The target is a carrier domain-containing protein from Pseudomonas, possibly a single domain of it. The site consists of helical stretches rich in hydrophobic side chains, bordered by loops that carry several basic residues. The binder is an antibody Fv.

Target sequence: MDREGIKQRVLDALGIILVDKSPIHDEATFAELVLDKEDVDDLFARLESLFGCRFPGFIRERASLRPEHVSLPMLVDLILLMQQETDSPSRSDEKGSPTGKRRS

Starting design: VH: EVTLKESGPALVKPTQTLTLTCTFSGFDLSTKPVSAGWIRQPPGKALEWLANIIGDFSKDYNPSLKNRLTISKDTSKNQVVLTMTNMDPVDTATYYCARYKGGGFDVWGQGTMVTVSS VL: DIQMTQSPSSLSASVGDRVTITCLASEDINYNLAWYQQKPGKAPKLLIYAADNLQSGVPSRFSGSGSGTDYTLTISSLQPEDFATYYCQQNEKVPLTFGGGTKVEIK

Predicted complex (target, then binder):
């Protein structure tokens, strides 16, 4: 999937998470989007499912601590960096665990 | 196929600054974001993580090294660079660079032995 | 810092044996754990990421399991080429700490 496709999927996920969608734009920062820690965790979890990638805990923690420095283009790059090179879906094929893996 | 190779001095005197370079082959840093780190291993001892660079998102450092570390990229030379100040004999180790992807260091260089001695 | 306590520090086993290696984290790391194999004089090789995901090209006799603070690497049928030292590493928090290693020797 190219950068434009990844960006559109990120924008769609934000549209699900946010009640006020008015600050969403192509270059928005996490601070401009008013994402709290719970929103950031929800966003990363959705992106892991969508793209079959893994965001280690230190990456997610950094995004929550510096929301003014995390823009949507940076998030697209992060998805490209963290994607696995396998065909296996990320968490949708886990062994039927009702809770799946914990993030916190 | 992506491969990494470390280069730098084999011998460094105490108090000097060590600069190590990690050269990527099969991957162009000028057109693609890079995720990489540095790990060292003293002779006969365990691995110790030093630093990561995660694209333009973050640089992270082992706090036990008290701001002695700087990680950067030089896209014109296809390199990731580690600088470590105020070297001491206890810093004698094999130094590895490795690509970080998806929750682990999935491609490693062969390592370079750095000895710190008068 | 999150301490990683690896056990045992060494073990001897025969070809065909089931081998288990454990890592205990000093706090919950929520599956943020990788396993590496290192042979003498060589760089480490990634085996498992995110606690239980097998890295591409790694034999299926290797598997990872665990949650919270307790994680296990299993080799279901030890082979002569599995003589190595194994390291766990957490990636929940900076610094990304390694365990002390487990040396596996073939009898």
């Amino acid at each position: 999937m190219d950068r434009e496709g990844i960006k559109q999927r990120v924008l769609d996920a934000l549209g699900i998470i946010l009640v006020d969608k008015s600050p969403i734009h192509d270059e928005a920062t996490f601070a401009e989007l008013v994402l709290d820690k719970e929103d950031v965790d929800d966003l990363f979890a959705r992106l892991e499912s969508l793209f079959g990638c893994r965001f280690p805990g230190f990456i997610r923690e950094r995004a929550s601590l510096r929301p003014e420095h995390v823009s949507l283009p940076m998030l697209v790059d992060l998805i490209l960096l963290m994607q696995q090179e396998t065909d296996s879906p990320s968490r949708s094929d886990e062994k039927g665990s009702p809770t799946g893996k914990r993030r916190s | 196929e992506v491969t990494l190779k470390e280069s730098g001095p084999a011998l460094v005197k105490p108090t000097q600054t060590l600069t190590l370079t990690c050269t990527f082959s099969g991957f162009d840093l000028s057109t693609k974001p890079v995720s990489a780190g540095w790990i060292r291993q003293p002779p006969g001892k365990a691995l110790e993580w030093l630093a990561n660079i995660i694209g333009d998102f973050s640089k992270d450092y082992n706090p036990s090294l008290k701001n002695r570390l700087t990680i950067s990229k030089d896209t014109s030379k296809n390199q990731v660079v580690l600088t470590m100040t105020n070297m001491d004999p206890v810093d004698t180790a094999t130094y590895y660079c490795a690509r970080y992807k998806g929750g682990g260091f999935d491609v490693w260089g062969q390592g370079t032995m750095v000895t710190v001695s008068s | 810092d999150i301490q990683m306590t690896q056990s045992p520090s060494s073990l001897s086993a025969s070809v065909g044996d089931r081998v288990t290696i454990t890592c205990l984290a000093s706090e919950d790391i929520n599956y943020n754990l990788a396993w590496y194999q290192q042979k003498p004089g060589k760089a480490p090789k990634l085996l498992i990421y995110a606690a239980d995901n097998l890295q591409s090209g790694v034999p299926s006799r290797f598997s990872g399991s665990g949650s919270g603070t307790d994680y296990t690497l299993t080799i279901s049928s030890l082979q002569p080429e599995d003589f190595a030292t194994y390291y766990c590493q957490q990636n929940e928090k900076v610094p990304l700490t390694f365990g002390g290693g487990t040396k596996v020797e073939i009898k």

Residues are numbered sequentially along each chain, not by an antibody scheme. Every structure and every effect on binding described here is computed, not measured.

In the starting model, target F58 lies between the two antibody chains, touched by heavy-chain I54, D60 and Y100 and by CDR-L3. Heavy-chain F57 rests on the target's helices, CDR-H1 meets target L81, and CDR-L1 and CDR-L2 face the basic loops. Each variant is made from the best design so far, called the parent, and compared with it.

The heavy-chain S58T variant is predicted to bind the target far worse. In the parent, this CDR-H2 serine lies against target R62. Threonine keeps the hydroxyl but adds a methyl branch that may crowd the spot. The variant cannot be placed reliably on the target, so crowding is only an inference. Serine stays.

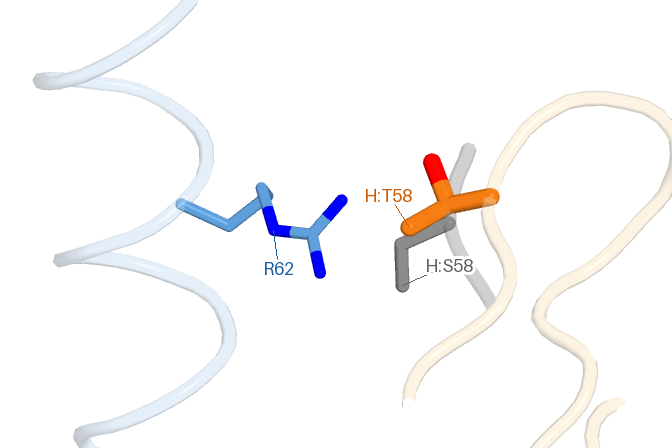
Heavy-chain S58T is laid onto the parent's pose beside target R62, with the old side chain gray, the new one orange and the target blue. These views use one predicted model apiece and draw its polar contacts as dashes; a bond that most other predictions lack is treated as absent in the text.

Applied together, heavy-chain Y100W and light-chain N91D are predicted to be strongly detrimental to binding. Both positions, in CDR-H3 and CDR-L3 respectively, still touch target P56 and F58, and the aspartate keeps the backbone hydrogen bonds to target G57 and F58. The contacts therefore do not explain the loss. Either a larger ring or a charge beside a hydrophobic patch could be costly, but the two cannot be separated here. Neither is kept.

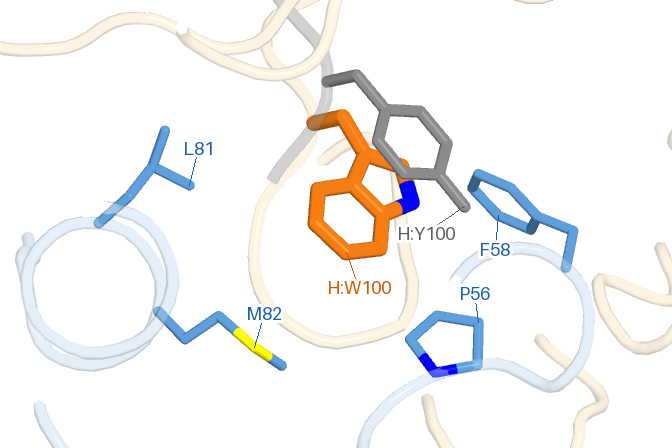
Heavy-chain Y100W is shown with target P56, F58, L81 and M82.

The computed effect of heavy-chain F57V on binding is severely unfavorable. The phenylalanine reaches from CDR-H2 across target I59, R62, A63, V70 and L78, whereas the valine variant yields no dependable model of the complex. Valine is also hydrophobic, but probably too short to span this surface. The parent is retained.

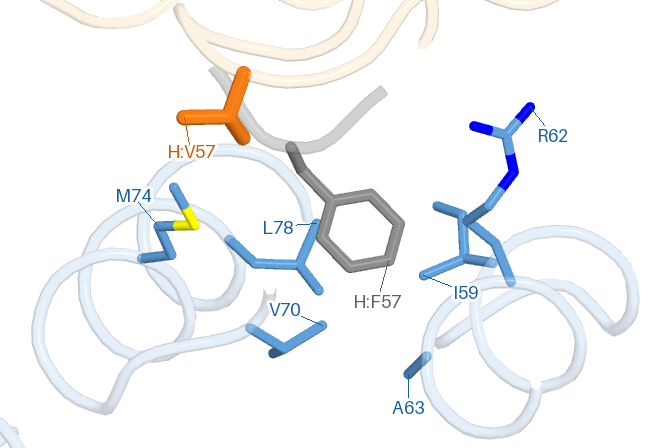
Heavy-chain F57V is laid onto the parent's pose among target I59, R62, A63, V70, M74 and L78.

With heavy-chain N52H, the binder's predicted hold on the target loosens sharply. The CDR-H2 asparagine only grazes target F58, while histidine presses against it. The binder shifts, and light-chain K93 meets target E61, but heavy-chain S35, F57 and S58 lose contact with target L81, A63 and R62, respectively. One closer contact seems to come at the expense of the surrounding fit, and asparagine stays.

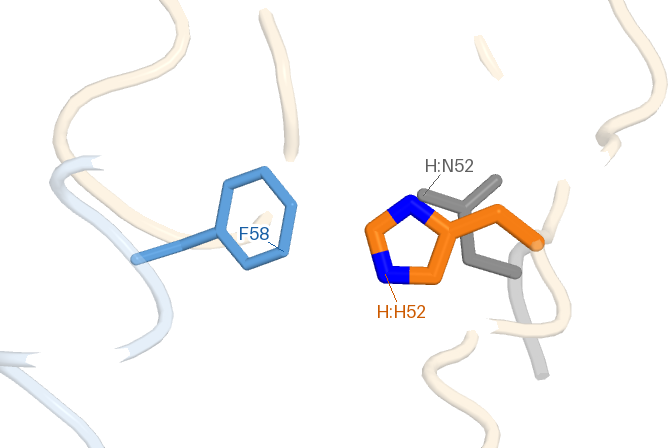
Heavy-chain N52H is shown beside target F58.

The heavy-chain G55E variant is predicted to bind better. Glycine at this CDR-H2 position scarcely reaches target L81. Glutamate sits near target D77, a pairing of like charges that cannot itself explain a gain. Elsewhere, heavy-chain G102 adds a backbone hydrogen bond to target L81 and light-chain D52 adds a salt bridge to target R102, while heavy-chain D60 leaves target F58. The new bonds may outweigh the repulsion. This variant becomes the parent.

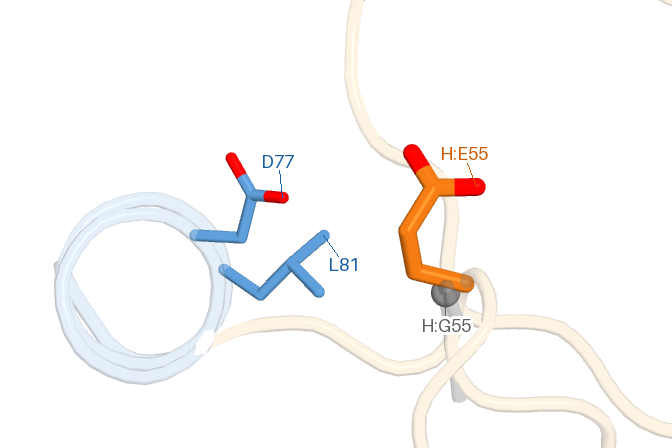
Heavy-chain G55E is shown with target D77 and L81.

Applied to this parent, heavy-chain P33F is predicted to be highly detrimental. Proline and phenylalanine both reach target D77, L80 and L81 from CDR-H1, but the binder moves, perhaps to make room for the larger ring. Heavy-chain F57 comes away from target I59 and R62. Heavy-chain S58 gains a hydrogen bond to target R62, light-chain K93 meets target E61, and heavy-chain E55 moves clear of target D77, yet these changes evidently do not compensate. Proline remains.

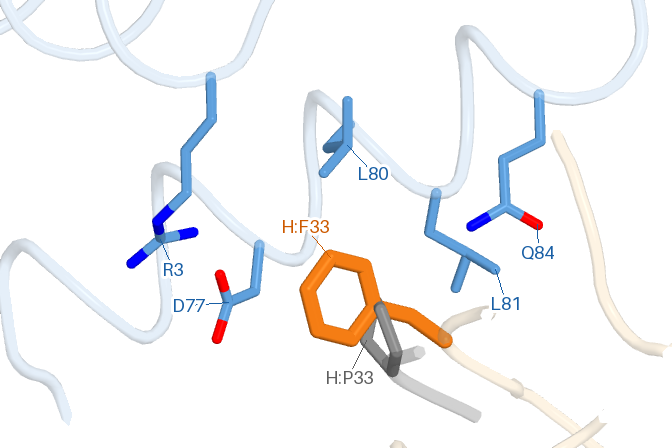
Heavy-chain P33F is shown near target D77, L80, L81 and Q84.

The modelled effect of light-chain E92V is a large loss of binding. This CDR-L3 position bonds to target F58 backbone to backbone, which valine also does. The lost contacts are elsewhere: light-chain N32 leaves target P56, and light-chain D52 loses its salt bridge to target R102. Removing an acid near a basic surface may be the cause. Glutamate is retained.

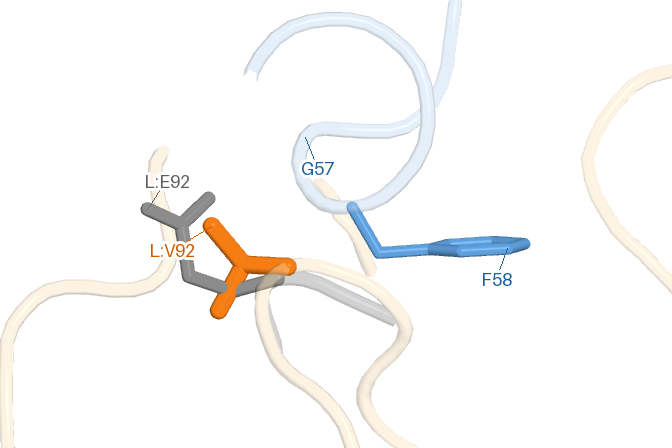
Light-chain E92V is shown with target G57 and F58.

With heavy-chain I54V, the predicted hold is essentially unchanged. Isoleucine in CDR-H2 touches target F58 and I59, and valine, one carbon smaller, keeps only the latter contact. Light-chain Y31 and D52 also lose touch with target R102. A small trim appears tolerable here, but it offers no advantage and is not carried forward.

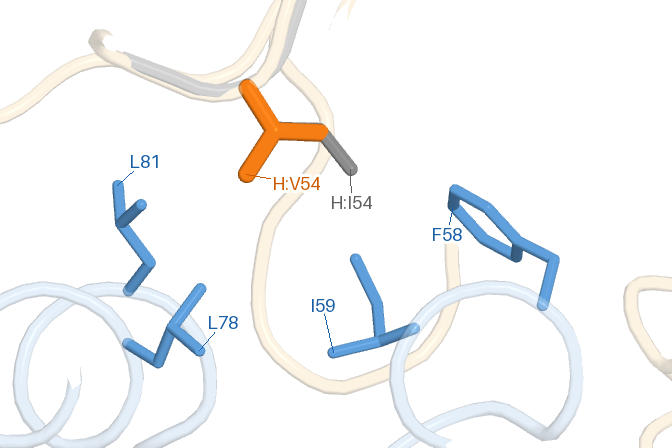
Heavy-chain I54V is shown among target F58, I59, L78 and L81.

The variant combining heavy-chain S35G and light-chain N32D is predicted to bind better. In CDR-H1, glycine gives up most of the serine's contact with target L81. In CDR-L1, aspartate preserves the contact with target P56 and the hydrogen bond to the backbone of target G57, and adds a salt bridge to target R54. Light-chain E92 also pairs with target R60. Against this, light-chain D52 loses target R102, and light-chain N91 loses its bond to target G57 and its packing against target F58. Adding a complementary charge without changing shape is a plausible source of the gain, although neither replacement is tested alone. Both enter the parent.

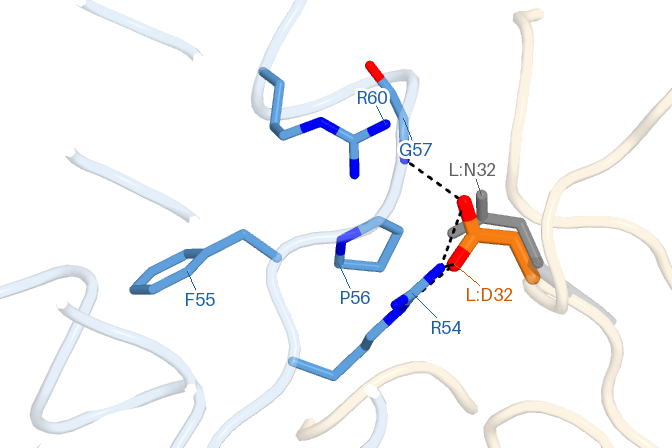
Light-chain N32D is shown with target R54, P56, G57 and R60.

Applied to this binder, heavy-chain E55F is predicted to be beneficial. The acid beside target D77 gives way to a ring that lies across target M74, D77, L78 and L81. Relief of repulsion and burial of a largely hydrophobic helix face probably both contribute, even though heavy-chain P33 loses contact with target L80 and L81. This variant is the new parent.

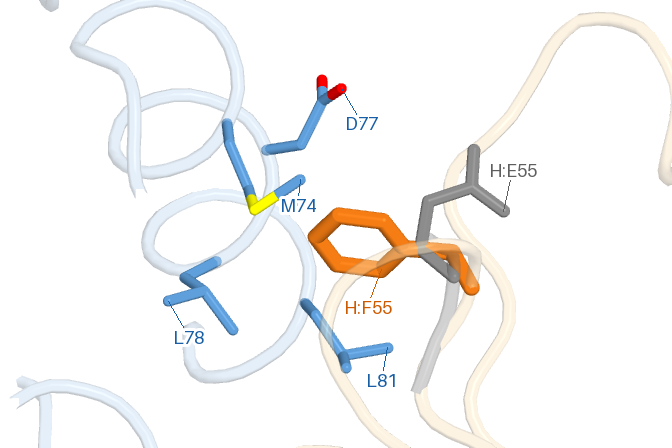
Heavy-chain E55F is shown with target M74, D77, L78 and L81.

The computed effect of light-chain N30Q on binding is neutral. This CDR-L1 residue hydrogen-bonds to target R54 through its backbone both before and after, which may be why a longer side chain matters little. Light-chain D32 gains a salt bridge to target R60 without evident benefit, and the parent stands.

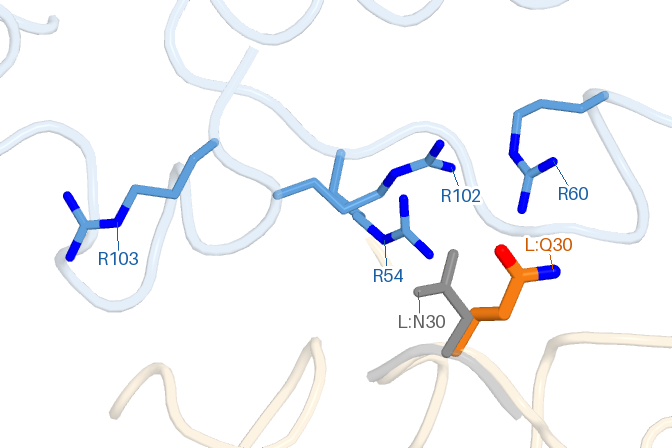
Light-chain N30Q is shown near target R54, R60, R102 and R103.

With heavy-chain F55G, the predicted hold loosens. Returning to the starting glycine leaves only glancing contact with target D77 and L81 where the ring had covered the helix. The binder repositions, bringing heavy-chain F27 to target Q84 and heavy-chain P33 to target L80 and Q84. Meanwhile heavy-chain I54 loses target I59 and L81, and heavy-chain F57 also loses target I59. The ring thus seems to help seat its neighbors, and it is kept.

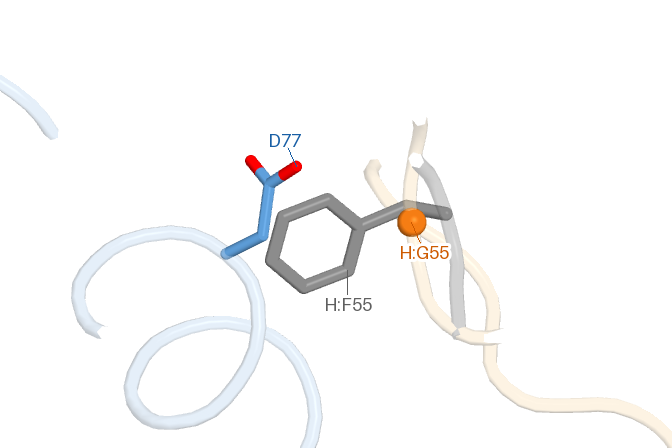
Heavy-chain F55G is shown near target D77, with the parent laid onto the variant's pose.

The heavy-chain D60N variant is expected to bind about as well as the parent. The salt bridge from this CDR-H2 position to target R62 becomes a hydrogen bond, and heavy-chain I54 slips off target I59. A neutral polar partner appears sufficient for this arginine. The parent keeps its aspartate.

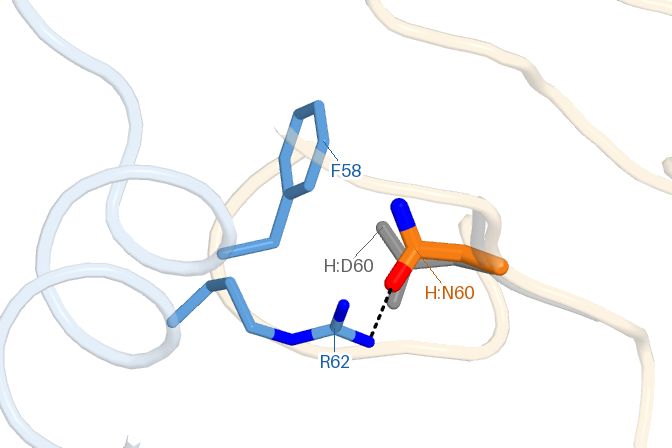
Heavy-chain D60N is shown with target F58 and R62.

Applied to the same parent, heavy-chain S58R is predicted to be very damaging to binding. A long, positive side chain replaces the serine next to target R62, and no trustworthy pose emerges. Repulsion may contribute, but neutral threonine also fares badly here, so limited room is the simpler inference. Serine stays.

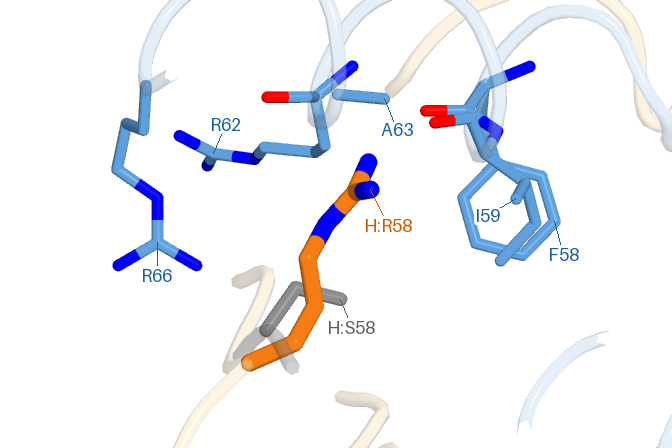
Heavy-chain S58R is laid onto the parent's pose near target F58, I59, R62, A63 and R66.

The modelled effect of light-chain Y31W is neutral. The CDR-L1 tyrosine rests against target K101, whereas tryptophan merely brushes target R54. The lysine contact seems to contribute little, and the larger ring is not adopted.

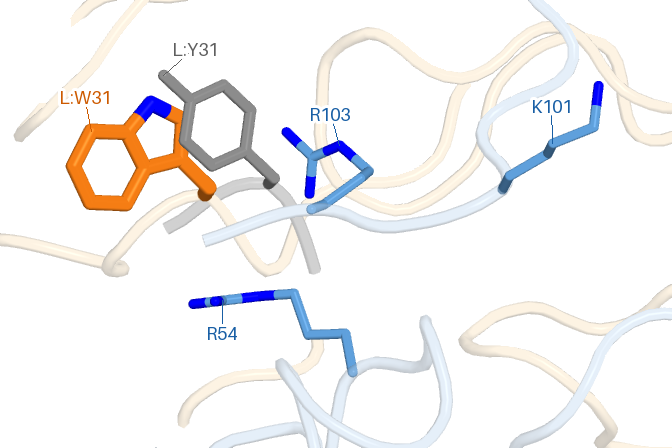
Light-chain Y31W is shown with target R54, K101 and R103.

With light-chain Y31N, the predicted hold stays about the same. Asparagine likewise gives up target K101 and only skims target R54. Since a small amide and a large ring fare alike, this position is probably peripheral. Tyrosine remains.

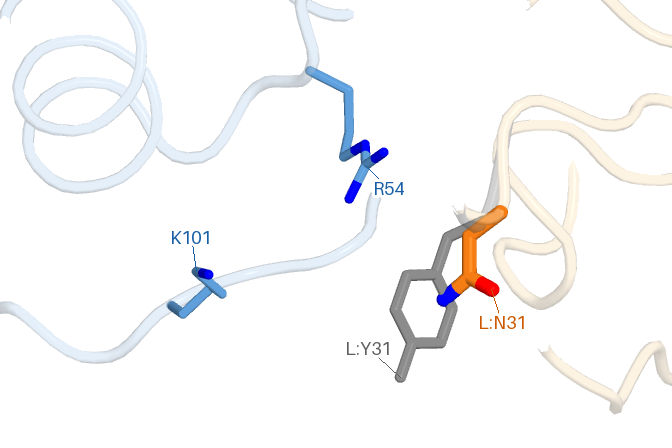
Light-chain Y31N is shown with target R54 and K101.

The best design of the series differs from the start by heavy-chain S35G, heavy-chain G55F and light-chain N32D. It is predicted to bind far better than the starting design, and its interface is modelled with confidence.

Final design: VH: EVTLKESGPALVKPTQTLTLTCTFSGFDLSTKPVGAGWIRQPPGKALEWLANIIFDFSKDYNPSLKNRLTISKDTSKNQVVLTMTNMDPVDTATYYCARYKGGGFDVWGQGTMVTVSS VL: DIQMTQSPSSLSASVGDRVTITCLASEDINYDLAWYQQKPGKAPKLLIYAADNLQSGVPSRFSGSGSGTDYTLTISSLQPEDFATYYCQQNEKVPLTFGGGTKVEIK

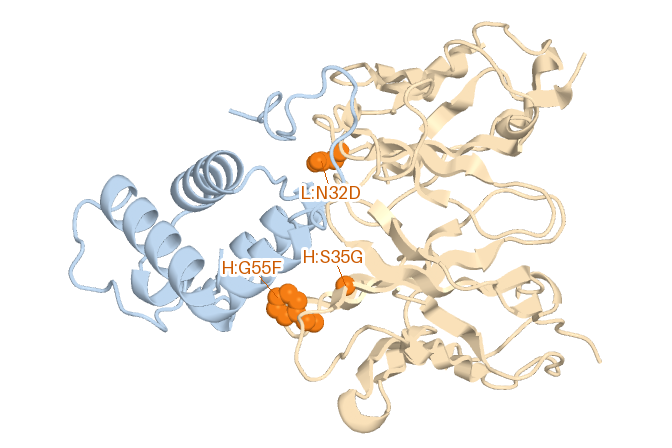
The whole final complex is shown with the target pale blue, the binder pale orange and the side chains that differ from the start as orange spheres.

Against this target, the predictions favor aromatic coverage of the helices. Phenylalanines at heavy-chain 55 and 57 together span target I59, R62, A63, M74, D77, L78 and L81, supported by isoleucine or valine at heavy-chain 54. Target F58 is enclosed by heavy-chain I54 and Y100 and light-chain V94 and L96, with backbone hydrogen bonds from light-chain N91 and E92.

Around that core, the predictions favor acidic or polar partners for the target's basic residues. Light-chain E92 pairs with target R60 and R103, and light-chain D32 with target R54, although the latter is tested only alongside glycine at heavy-chain 35. Aspartate or asparagine at heavy-chain 60 serves target R62, and light-chain 30 and 31 tolerate the replacements tried.

The changes predicted to weaken binding, and so to be avoided, are shrinking either CDR-H2 phenylalanine, adding bulk at heavy-chain P33, N52 or S58, exchanging light-chain E92 for valine, and combining heavy-chain Y100W with light-chain N91D.